The target is a DUF3108 domain-containing protein from Hydrocarboniphaga, and the sequence used may cover just one domain of it. The binding site combines a hydrophobic patch, formed by a helix and nearby loops, with charged residues on neighbouring strand and loop segments. The binder is a nanobody (VHH). All structures and binding effects described here come from computation, not experiment.

Target sequence: MAIPASALSPELLVSTTTQYEVYRDNKQLGVGKIELKPAGTPDCWSYSQEAYPSAWLRWLSGDILEQSHVCVVDGQLRPVAYRYNRSGVGASKENFSLRFDWPKKEVVYQNGDVKPLTDGIVDRLSMQLVLRDWLLSEQAATGKEPIGTKEVKFADRKKIDSYVFQIKAHEEVKTPAGTFKTTRLDRIDNDKRRAQFWLSPDNGYIVVKAEQQKEDDPPLKLLLKKMPTTSPTNSK

Starting nanobody: QLQLVESGGGLVQAGGSMRLSCAASRNIRNFLIGWHRQAPGKQRELVAKIHYWNTNYADSVKGRFTISRDNTKNTVYLQMNSLKVEDTAVYYCAAYDPGRVEVYWGQGTQVTVSS

In silico complex, binder last:
């Protein structure tokens, strides 16, 4: 059975910087930044996510940097490298990196472990681009609010893993950057680790709100701080 | 609303051992607890932290210091072995309450390691 290749949405890969406030129980824990920019070689992009704890919490967690080097090959996103870095005590236990060797079909872990790499496998950060492309493509195809589910396979710290996301609602969300119409994605493959994303169809399905929650903890919440900045990339 | 009281500091010769205690005025079972130190002329640094039973240590103390807890006594400990002169500092206990999103500090206890 042949599976049709999807072409990337033309709105997906635009140089952007978005800034977030990070909360738990209405208290701000820090700020975050997500940035997509060209990586200096044709068809490749740097997608990064940074989190900066407020000073009074910095001893709990240092700064966090995630970065995906991702390229477009035959209309599909293919990560090349991913890294997660945390500063502070215990950072060496949590830091890791992955290399994606597409010619050999291998994901190569920092410790030398190797896992099979198949088409569609991404990293934890480039997964966000896959989800945005999915929503953009569904809207373009139907002209209507998207519905459905999406499975995303990705290389995690120790194994290839999979999340399943379902479109659960279309609702307004109030943020420091304004009020947005959104499509809400819920992670549905795990009852104990919840994740929700509110993405704005009017803004290329950027994330305007996100929540994640371990079973008993208060949820961690991201809210868009101000409208994203973009480089001019389209001639009108 | 949470009080933390450190005890156990004092003078010790290099190579010796010492145990610090941090007693909390109420249940801290779900809190993230850290032992910090501040040497003269230096910035305060985290040396060990514990959340439930997950522990992490600064490289400078790894293998010599052990953080532990007794939830029935609402107390967190720092066992310090093979002490060095550079371990001389005021040691502080801090606790993060994830439910209230608050950090509490103790008053500190002096540890002096003589050669």
């Amino acid at each position: 059975m042949a599976i049709p290749a999807s072409a990337l949405s033309p709105e997906l890969l635009v140089s952007t910087t978005t800034q977030y406030e990070v909360y738990r129980d209405n208290k701000q824990l820090g700020v975050g930044k997500i940035e997509l920019k060209p990586a200096g070689t044709p068809d490749c992009w740097s997608y990064s996510q940074e989190a900066y704890p407020s000073a009074w919490l910095r001893w709990l967690s240092g700064d966090i940097l995630e970065q995906s080097h991702v390229c477009v090959v035959d209309g599909q996103l293919r990560p090349v490298a991913y890294r997660y870095n945390r500063s502070g005590v215990g950072a060496s236990k949590e830091n890791f990196s992955l290399r994606f060797d597409w010619p050999k079909k291998e994901v190569v872990y920092q410790n030398g472990d190797v896992k099979p790499l198949t088409d569609g496998i991404v990293d934890r950060l480039s997964m966000q681009l896959v989800l945005r492309d999915w929503l953009l493509s569904e809207q373009a195809a139907t002209g209507k609010e998207p519905i459905g589910t999406k499975e995303v396979k990705f290389a995690d710290r120790k194994k290839i893993d999979s999340y399943v996301f379902q479109i659960k609602a279309h609702e307004e969300v109030k943020t420091p950057a304004g009020t947005f119409k959104t499509t809400r994605l819920d992670r549905i493959d795990n009852d104990k680790r919840r994740a929700q994303f509110w993405l704005s169809p009017d803004n290329g399905y950027i994330v305007v709100k996100a929540e994640q929650q371990k079973e008993d903890d208060p949820p961690l919440k991201l809210l868009l701080k101000k409208m994203p900045t973009t480089s001019p990339t389209n001639s009108k | 609303q949470l009080q933390l009281v450190e005890s156990g500091g004092g003078l010790v010769q290099a190579g010796g051992s010492m145990r610090l205690s941090c007693a909390a005025s109420r249940n801290i079972r779900n809190f993230l607890i850290g032992w910090h130190r501040q040497a003269p002329g230096k910035q305060r640094e985290l040396v060990a932290k514990i959340h439930y039973w997950n522990t992490n240590y600064a490289d400078s103390v790894k293998g010599r210091f052990t953080i532990s807890r007794d939830n029935t006594k609402n107390t967190v400990y720092l066992q310090m072995n093979s002490l060095k002169v550079e371990d001389t500092a005021v040691y502080y206990c801090a606790a993060y309450d994830p439910g209230r999103v608050e950090v509490y500090w103790g008053q500190g206890t002096q540890v002096t390691v003589s050669s």

Numbering is sequential along each chain and follows no antibody scheme. Each candidate is made from, and compared with, the best design so far, called the template.

The first candidate is G34F/A94V/V101I. Binder Gly34 in CDR1 grazes target Trp59, and Ala94 in CDR3 packs against it. Val101, also in CDR3, rests on target Arg24 and Lys27 and forms a backbone hydrogen bond to the latter. Against the template, these swaps are predicted to leave a far poorer binder, and they are dropped. No reliable pose emerges. Crowding around target Trp59 is plausible, but no single swap can be blamed.

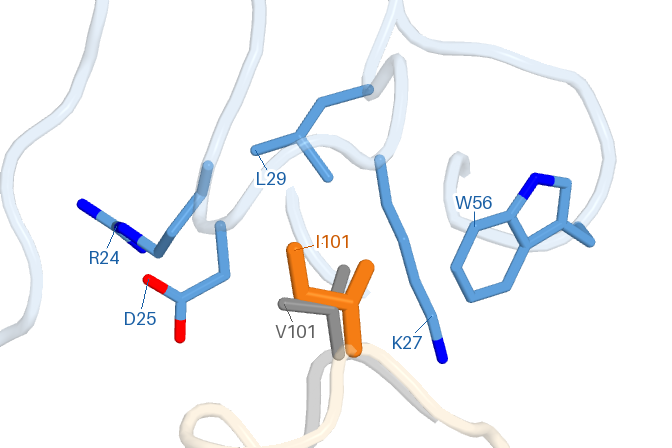
V101I is laid onto the template's pose, with the old side chain gray, the new one orange, and target residues, including Arg24 and Lys27, blue. Here and below, any dashes link polar atoms that lie close in one sampled model; the text goes by what most predictions agree on, which may be fewer bonds.

G99K replaces a CDR3 glycine that lightly contacts target Asp25 and Pro218. The prediction marks it as a better binder, and it becomes the template. Lys99 forms a salt bridge with target Asp217, which suggests that a positive charge suits this acidic loop.

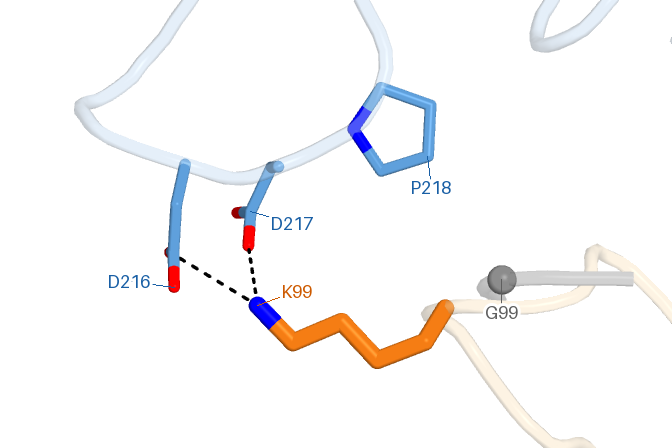
G99K is shown beside target Asp216, Asp217 and Pro218.

Y57I changes a CDR2 tyrosine that only brushes target Val89. Predicted binding remains comparable, and the template stands. Isoleucine makes the same marginal contact, so this side chain probably contributes little.

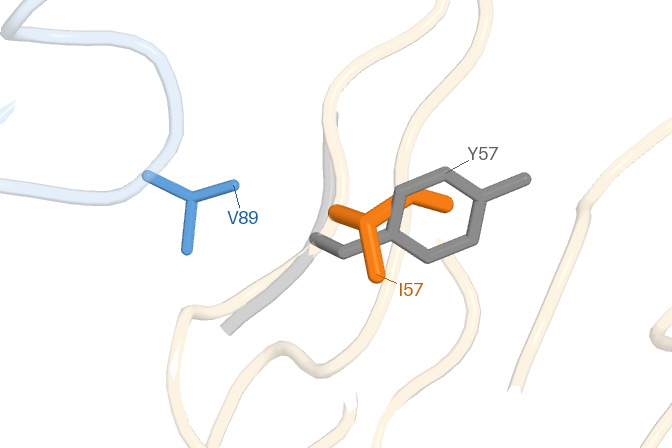
Y57I is shown with target Val89.

N56G removes a CDR2 side chain that lies against target Val89 and Gly90 and hydrogen-bonds to target Lys93. The swap is predicted to leave a much poorer binder and is not kept. The complex cannot be modelled with confidence. Glycine offers neither the packing nor the polar group of asparagine, and it may also loosen the backbone.

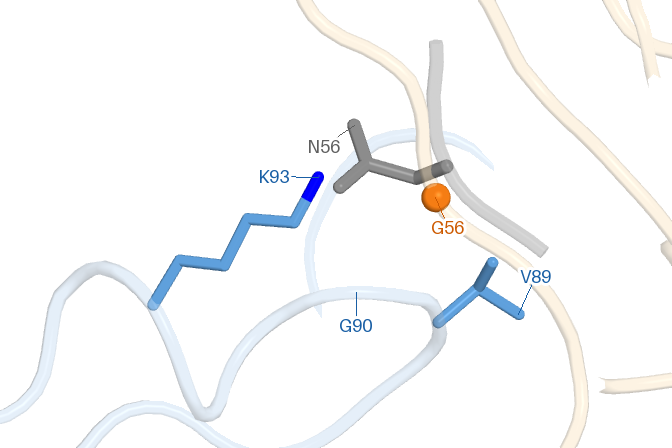
N56G is shown with target Val89, Gly90 and Lys93.

N54Y/N56H/A58R alters the same asparagine along with two CDR2 neighbours: Asn54, which has no stable target contact, and Ala58, which grazes target Val89. This candidate is expected to be a far worse binder and is set aside. It has no dependable pose. Loss of binder Asn56 would fit the glycine result, although the other swaps may also contribute.

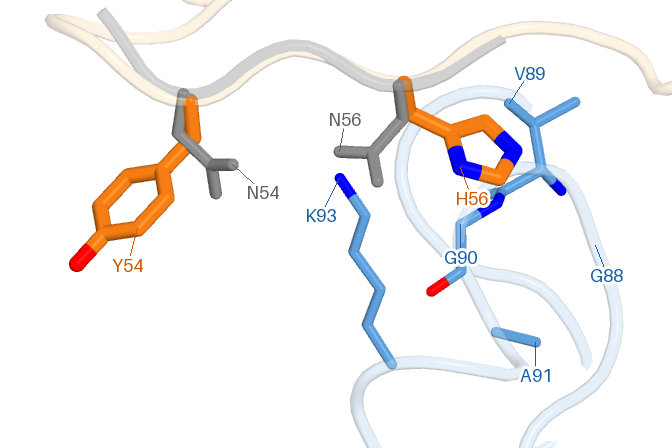
N56H and N54Y are laid onto the template's pose near target Val89, Gly90 and Lys93.

K49F/A94F/P98I spans CDR2 and CDR3. Binder Lys49 hydrogen-bonds to the backbone of target Leu60 and Val89, close to the like charge of target Arg86. Binder Ala94 sits against target Trp59, and Pro98 just reaches target Pro218. Computed binding deteriorates sharply, and the template is retained. No trustworthy pose is found. Any relief of charge repulsion may be outweighed by lost hydrogen bonds or added bulk, but these effects cannot be separated.

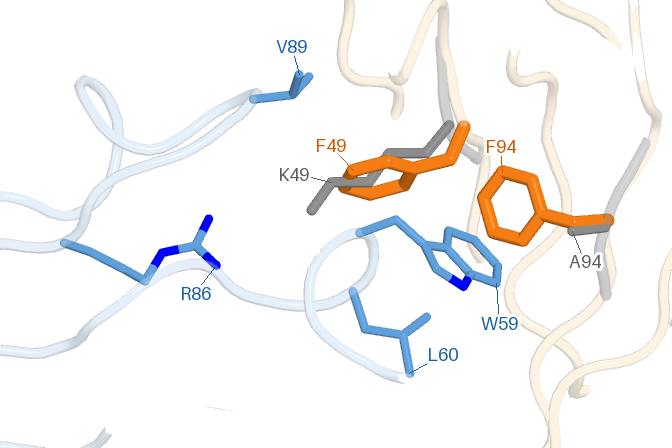
K49F and A94F are laid onto the template's pose beside target Trp59, Leu60, Arg86 and Val89.

L32Y replaces a CDR1 leucine that contacts target Trp59 and Leu60. Against the template, it is predicted to give a better binder and is carried forward. Tyr32 packs against target Leu60, but neither it nor binder Val103 now packs against target Trp59. The ring may fit the surface at Leu60 better, though the contacts alone do not explain the gain.

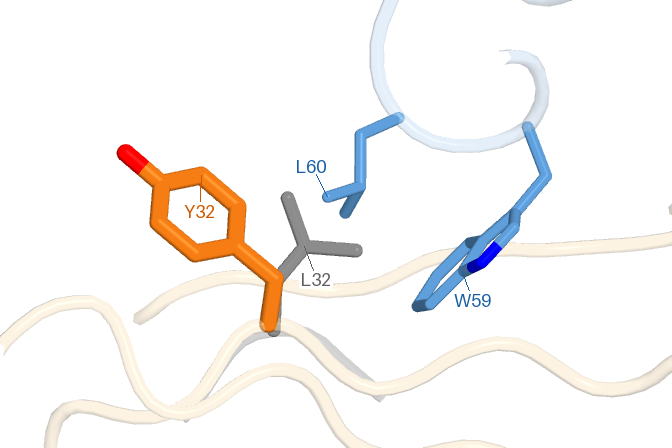
L32Y is shown with target Trp59 and Leu60.

K49V changes only the CDR2 lysine that bonds to the backbone of target Leu60 and Val89. The prediction is a far worse binder, so the swap is rejected. The nanobody can no longer be placed reliably. Valine is short and has no side-chain donor, which points to the lysine's reach and hydrogen bonding as the likely requirement.

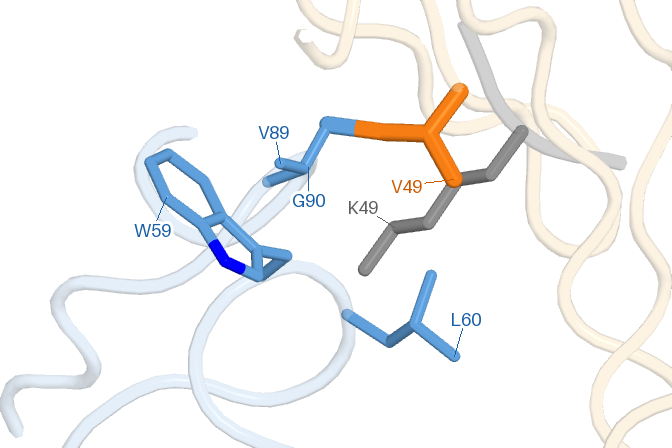
K49V is shown with target Trp59, Leu60, Val89 and Gly90.

W53T/A58L/V103L combines swaps in CDR2 and CDR3. Binder Trp53 makes no lasting target contact, Ala58 skims target Val89, and Val103 rests on target Trp56. Predicted binding improves, and all three swaps enter the template. Leu58 packs against target Val89 and Leu103 reaches both target Trp56 and Trp59, while Thr53 stays out of steady contact. Binder Lys49 gains a hydrogen bond to the backbone of target Trp59, as binder Tyr96 loses its packing on that residue. The longer leucines probably cover the hydrophobic surface more fully, although no swap is tested alone.

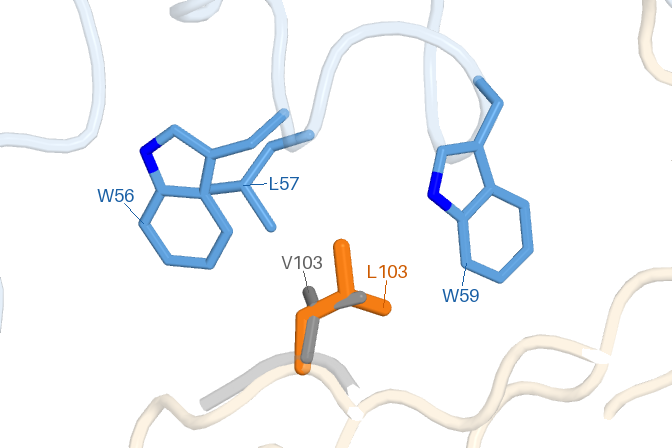
V103L is shown with target Trp56, Leu57 and Trp59.

V101E puts an acid in place of the CDR3 valine that lies on target Arg24 and Lys27 and bonds to Lys27 through its backbone. It is predicted to leave a far poorer binder and is discarded. No credible pose results, despite the apparent charge match. The valine probably sits on the nonpolar stems of those basic side chains, where a carboxylate would be costly to bury.

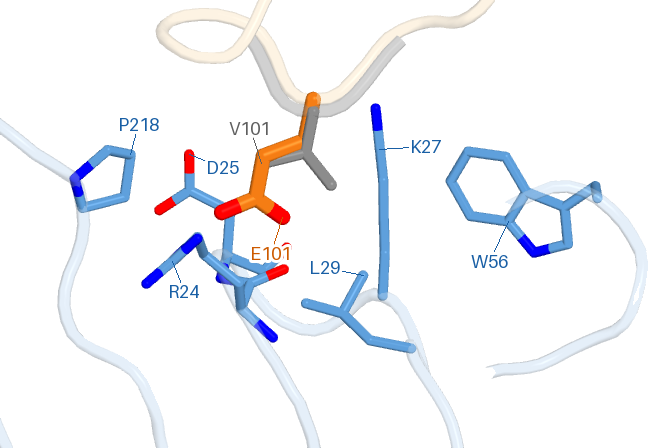
V101E is laid onto the template's pose among target residues including Arg24, Asp25, Lys27 and Leu29.

Y52K changes a CDR2 tyrosine with no consistent target contact. The computed effect is about neutral, and the template stays. Lys52 likewise makes no steady contact, which may explain the tolerance, although binder Ala94 loses its packing against target Trp59.

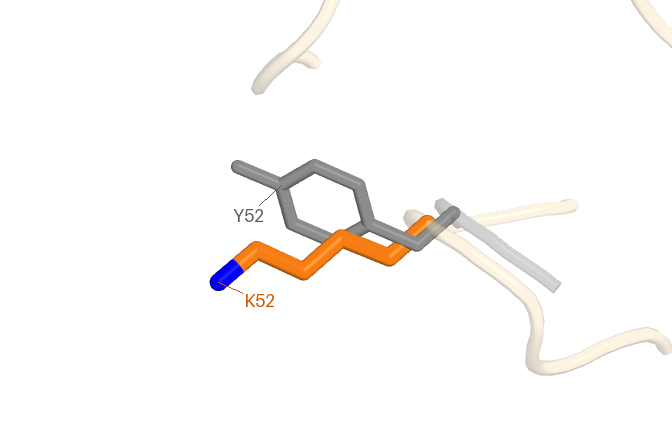
Y52K is shown with no target residue near enough to draw.

T55E replaces a CDR2 threonine whose backbone hydrogen-bonds to target Lys93. Modelled binding remains comparable, and the swap is not adopted. Glu55 keeps that bond and adds no salt bridge, consistent with a contact that depends little on the side chain.

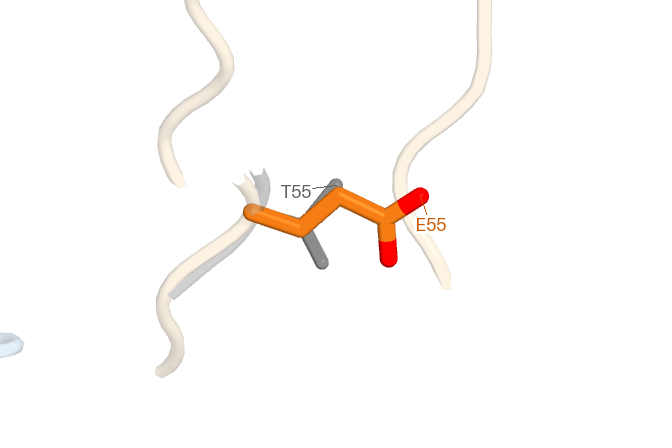
T55E is shown alone, as no target residue is close enough to draw.

K99R exchanges basic residues in CDR3. In the current template, Lys99 only brushes target Asp25, Asp216, Asp217 and Pro218, without its earlier salt bridge. The swap is predicted to leave binding essentially unchanged, so lysine stays. Arg99 packs against target Asp216 and forms a salt bridge with it. Either cation may serve, with general attraction to the loop perhaps mattering more than a particular pairing.

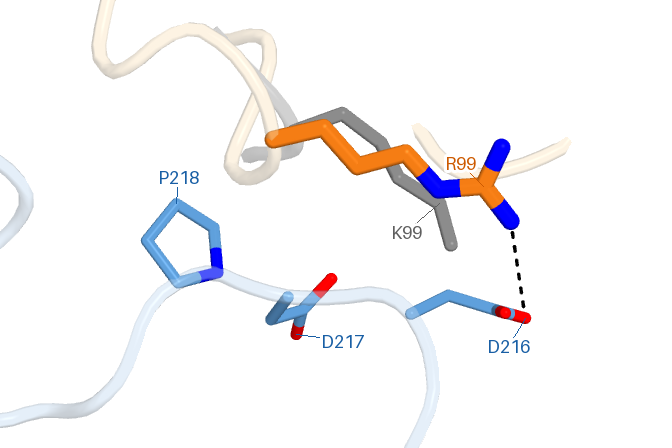
K99R is shown beside target Asp216, Asp217 and Pro218.

Y32R replaces the CDR1 tyrosine that rests on target Leu60. It is expected to be a worse binder and is not kept. Arg32 still contacts that leucine, but packing is lost between binder Leu58 and target Val89, and between binder Tyr96 and target Trp56. A flexible, charged side chain may suit this hydrophobic spot less well and shift how the nanobody sits.

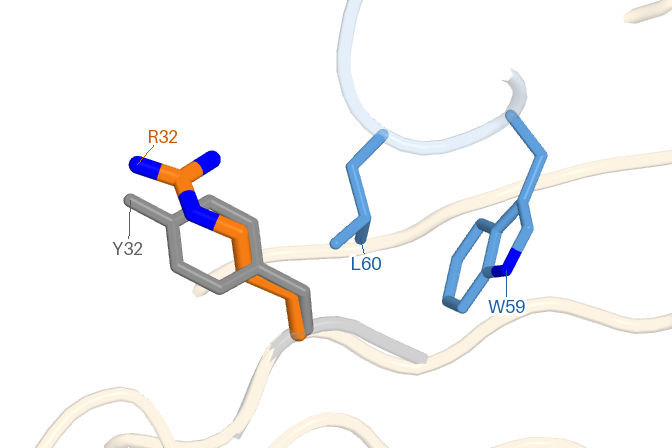
Y32R is shown with target Trp59 and Leu60.

Y32M/K49Y/P98L alters all three CDRs. Binder Tyr32 contacts target Leu60, Lys49 bonds to the backbone of target Trp59, Leu60 and Val89, and Pro98 grazes target Arg24 and Pro218. Predicted binding deteriorates greatly, and the template holds. All three new side chains pack against target Leu60, and Tyr49 also meets target Val89, but the lysine's hydrogen bonds are gone. Elsewhere, binder Leu46, Lys99 and Val101 gain packing, while Leu58, Ala94 and Tyr96 lose some. The swaps are not separated, but the result fits the idea that packing cannot replace the bonds made by Lys49.

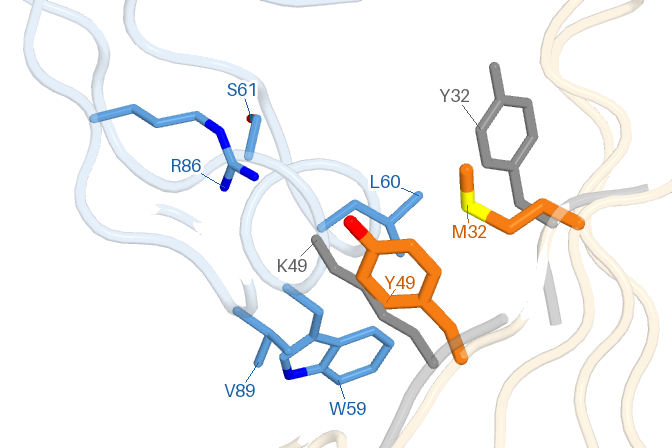
K49Y and Y32M are shown with target Trp59, Leu60, Ser61, Arg86 and Val89.

I33M changes a CDR1 isoleucine in slight contact with target Trp59. Against the template, it is predicted to leave a poorer binder and is dropped. Met33 touches that tryptophan just as lightly, and binder Tyr96 regains packing against it. These contacts do not account for the decline.

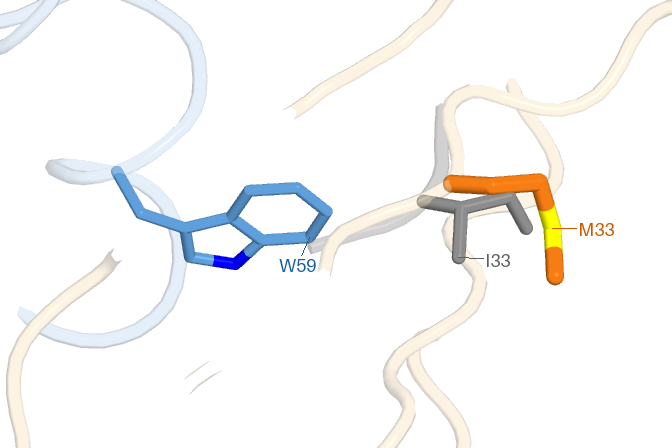
I33M is shown with target Trp59.

The best design overall carries L32Y/W53T/A58L/G99K/V103L. It is predicted to bind far better than the starting nanobody, and its interface is modelled with confidence.

Final nanobody: QLQLVESGGGLVQAGGSMRLSCAASRNIRNFYIGWHRQAPGKQRELVAKIHYTNTNYLDSVKGRFTISRDNTKNTVYLQMNSLKVEDTAVYYCAAYDPKRVELYWGQGTQVTVSS

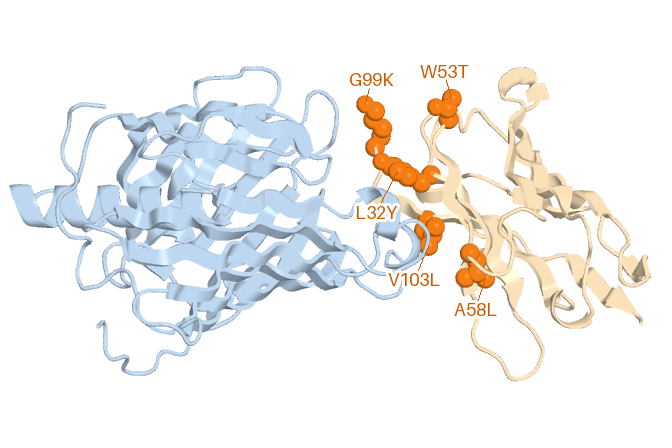
The whole final complex is shown with the target pale blue, the binder pale orange, and side chains that differ from the start as orange spheres.

The predictions favor a binder that covers target Trp56, Leu57, Trp59, Leu60 and Val89 with mostly nonpolar and aromatic side chains. On the nanobody, this means tyrosine at 32 in preference to leucine or arginine, together with Tyr96, Ala94 and the framework residues His36 and Leu46. Leucines at 58 and 103 extend the cover, though their support comes from a combined swap. The polar anchors are binder Lys49, which donates hydrogen bonds to the target backbone, and Asn56, which engages target Lys93. In CDR3, Val101 supplies a nonpolar contact with target Arg24 and Lys27, while Glu102 and the backbones of Arg100 and Val101 hold that lysine. A basic residue at binder position 99 is favored beside target Asp216 and Asp217.

Binder positions 52, 55 and 57 tolerate the swaps tried, with no predicted gain. The predictions argue against replacing Lys49 or Asn56, and against glutamate at 101, arginine at 32 or methionine at 33. They also disfavor added bulk at binder positions 34 and 94, next to target Trp59, although that evidence comes only from candidates with several swaps.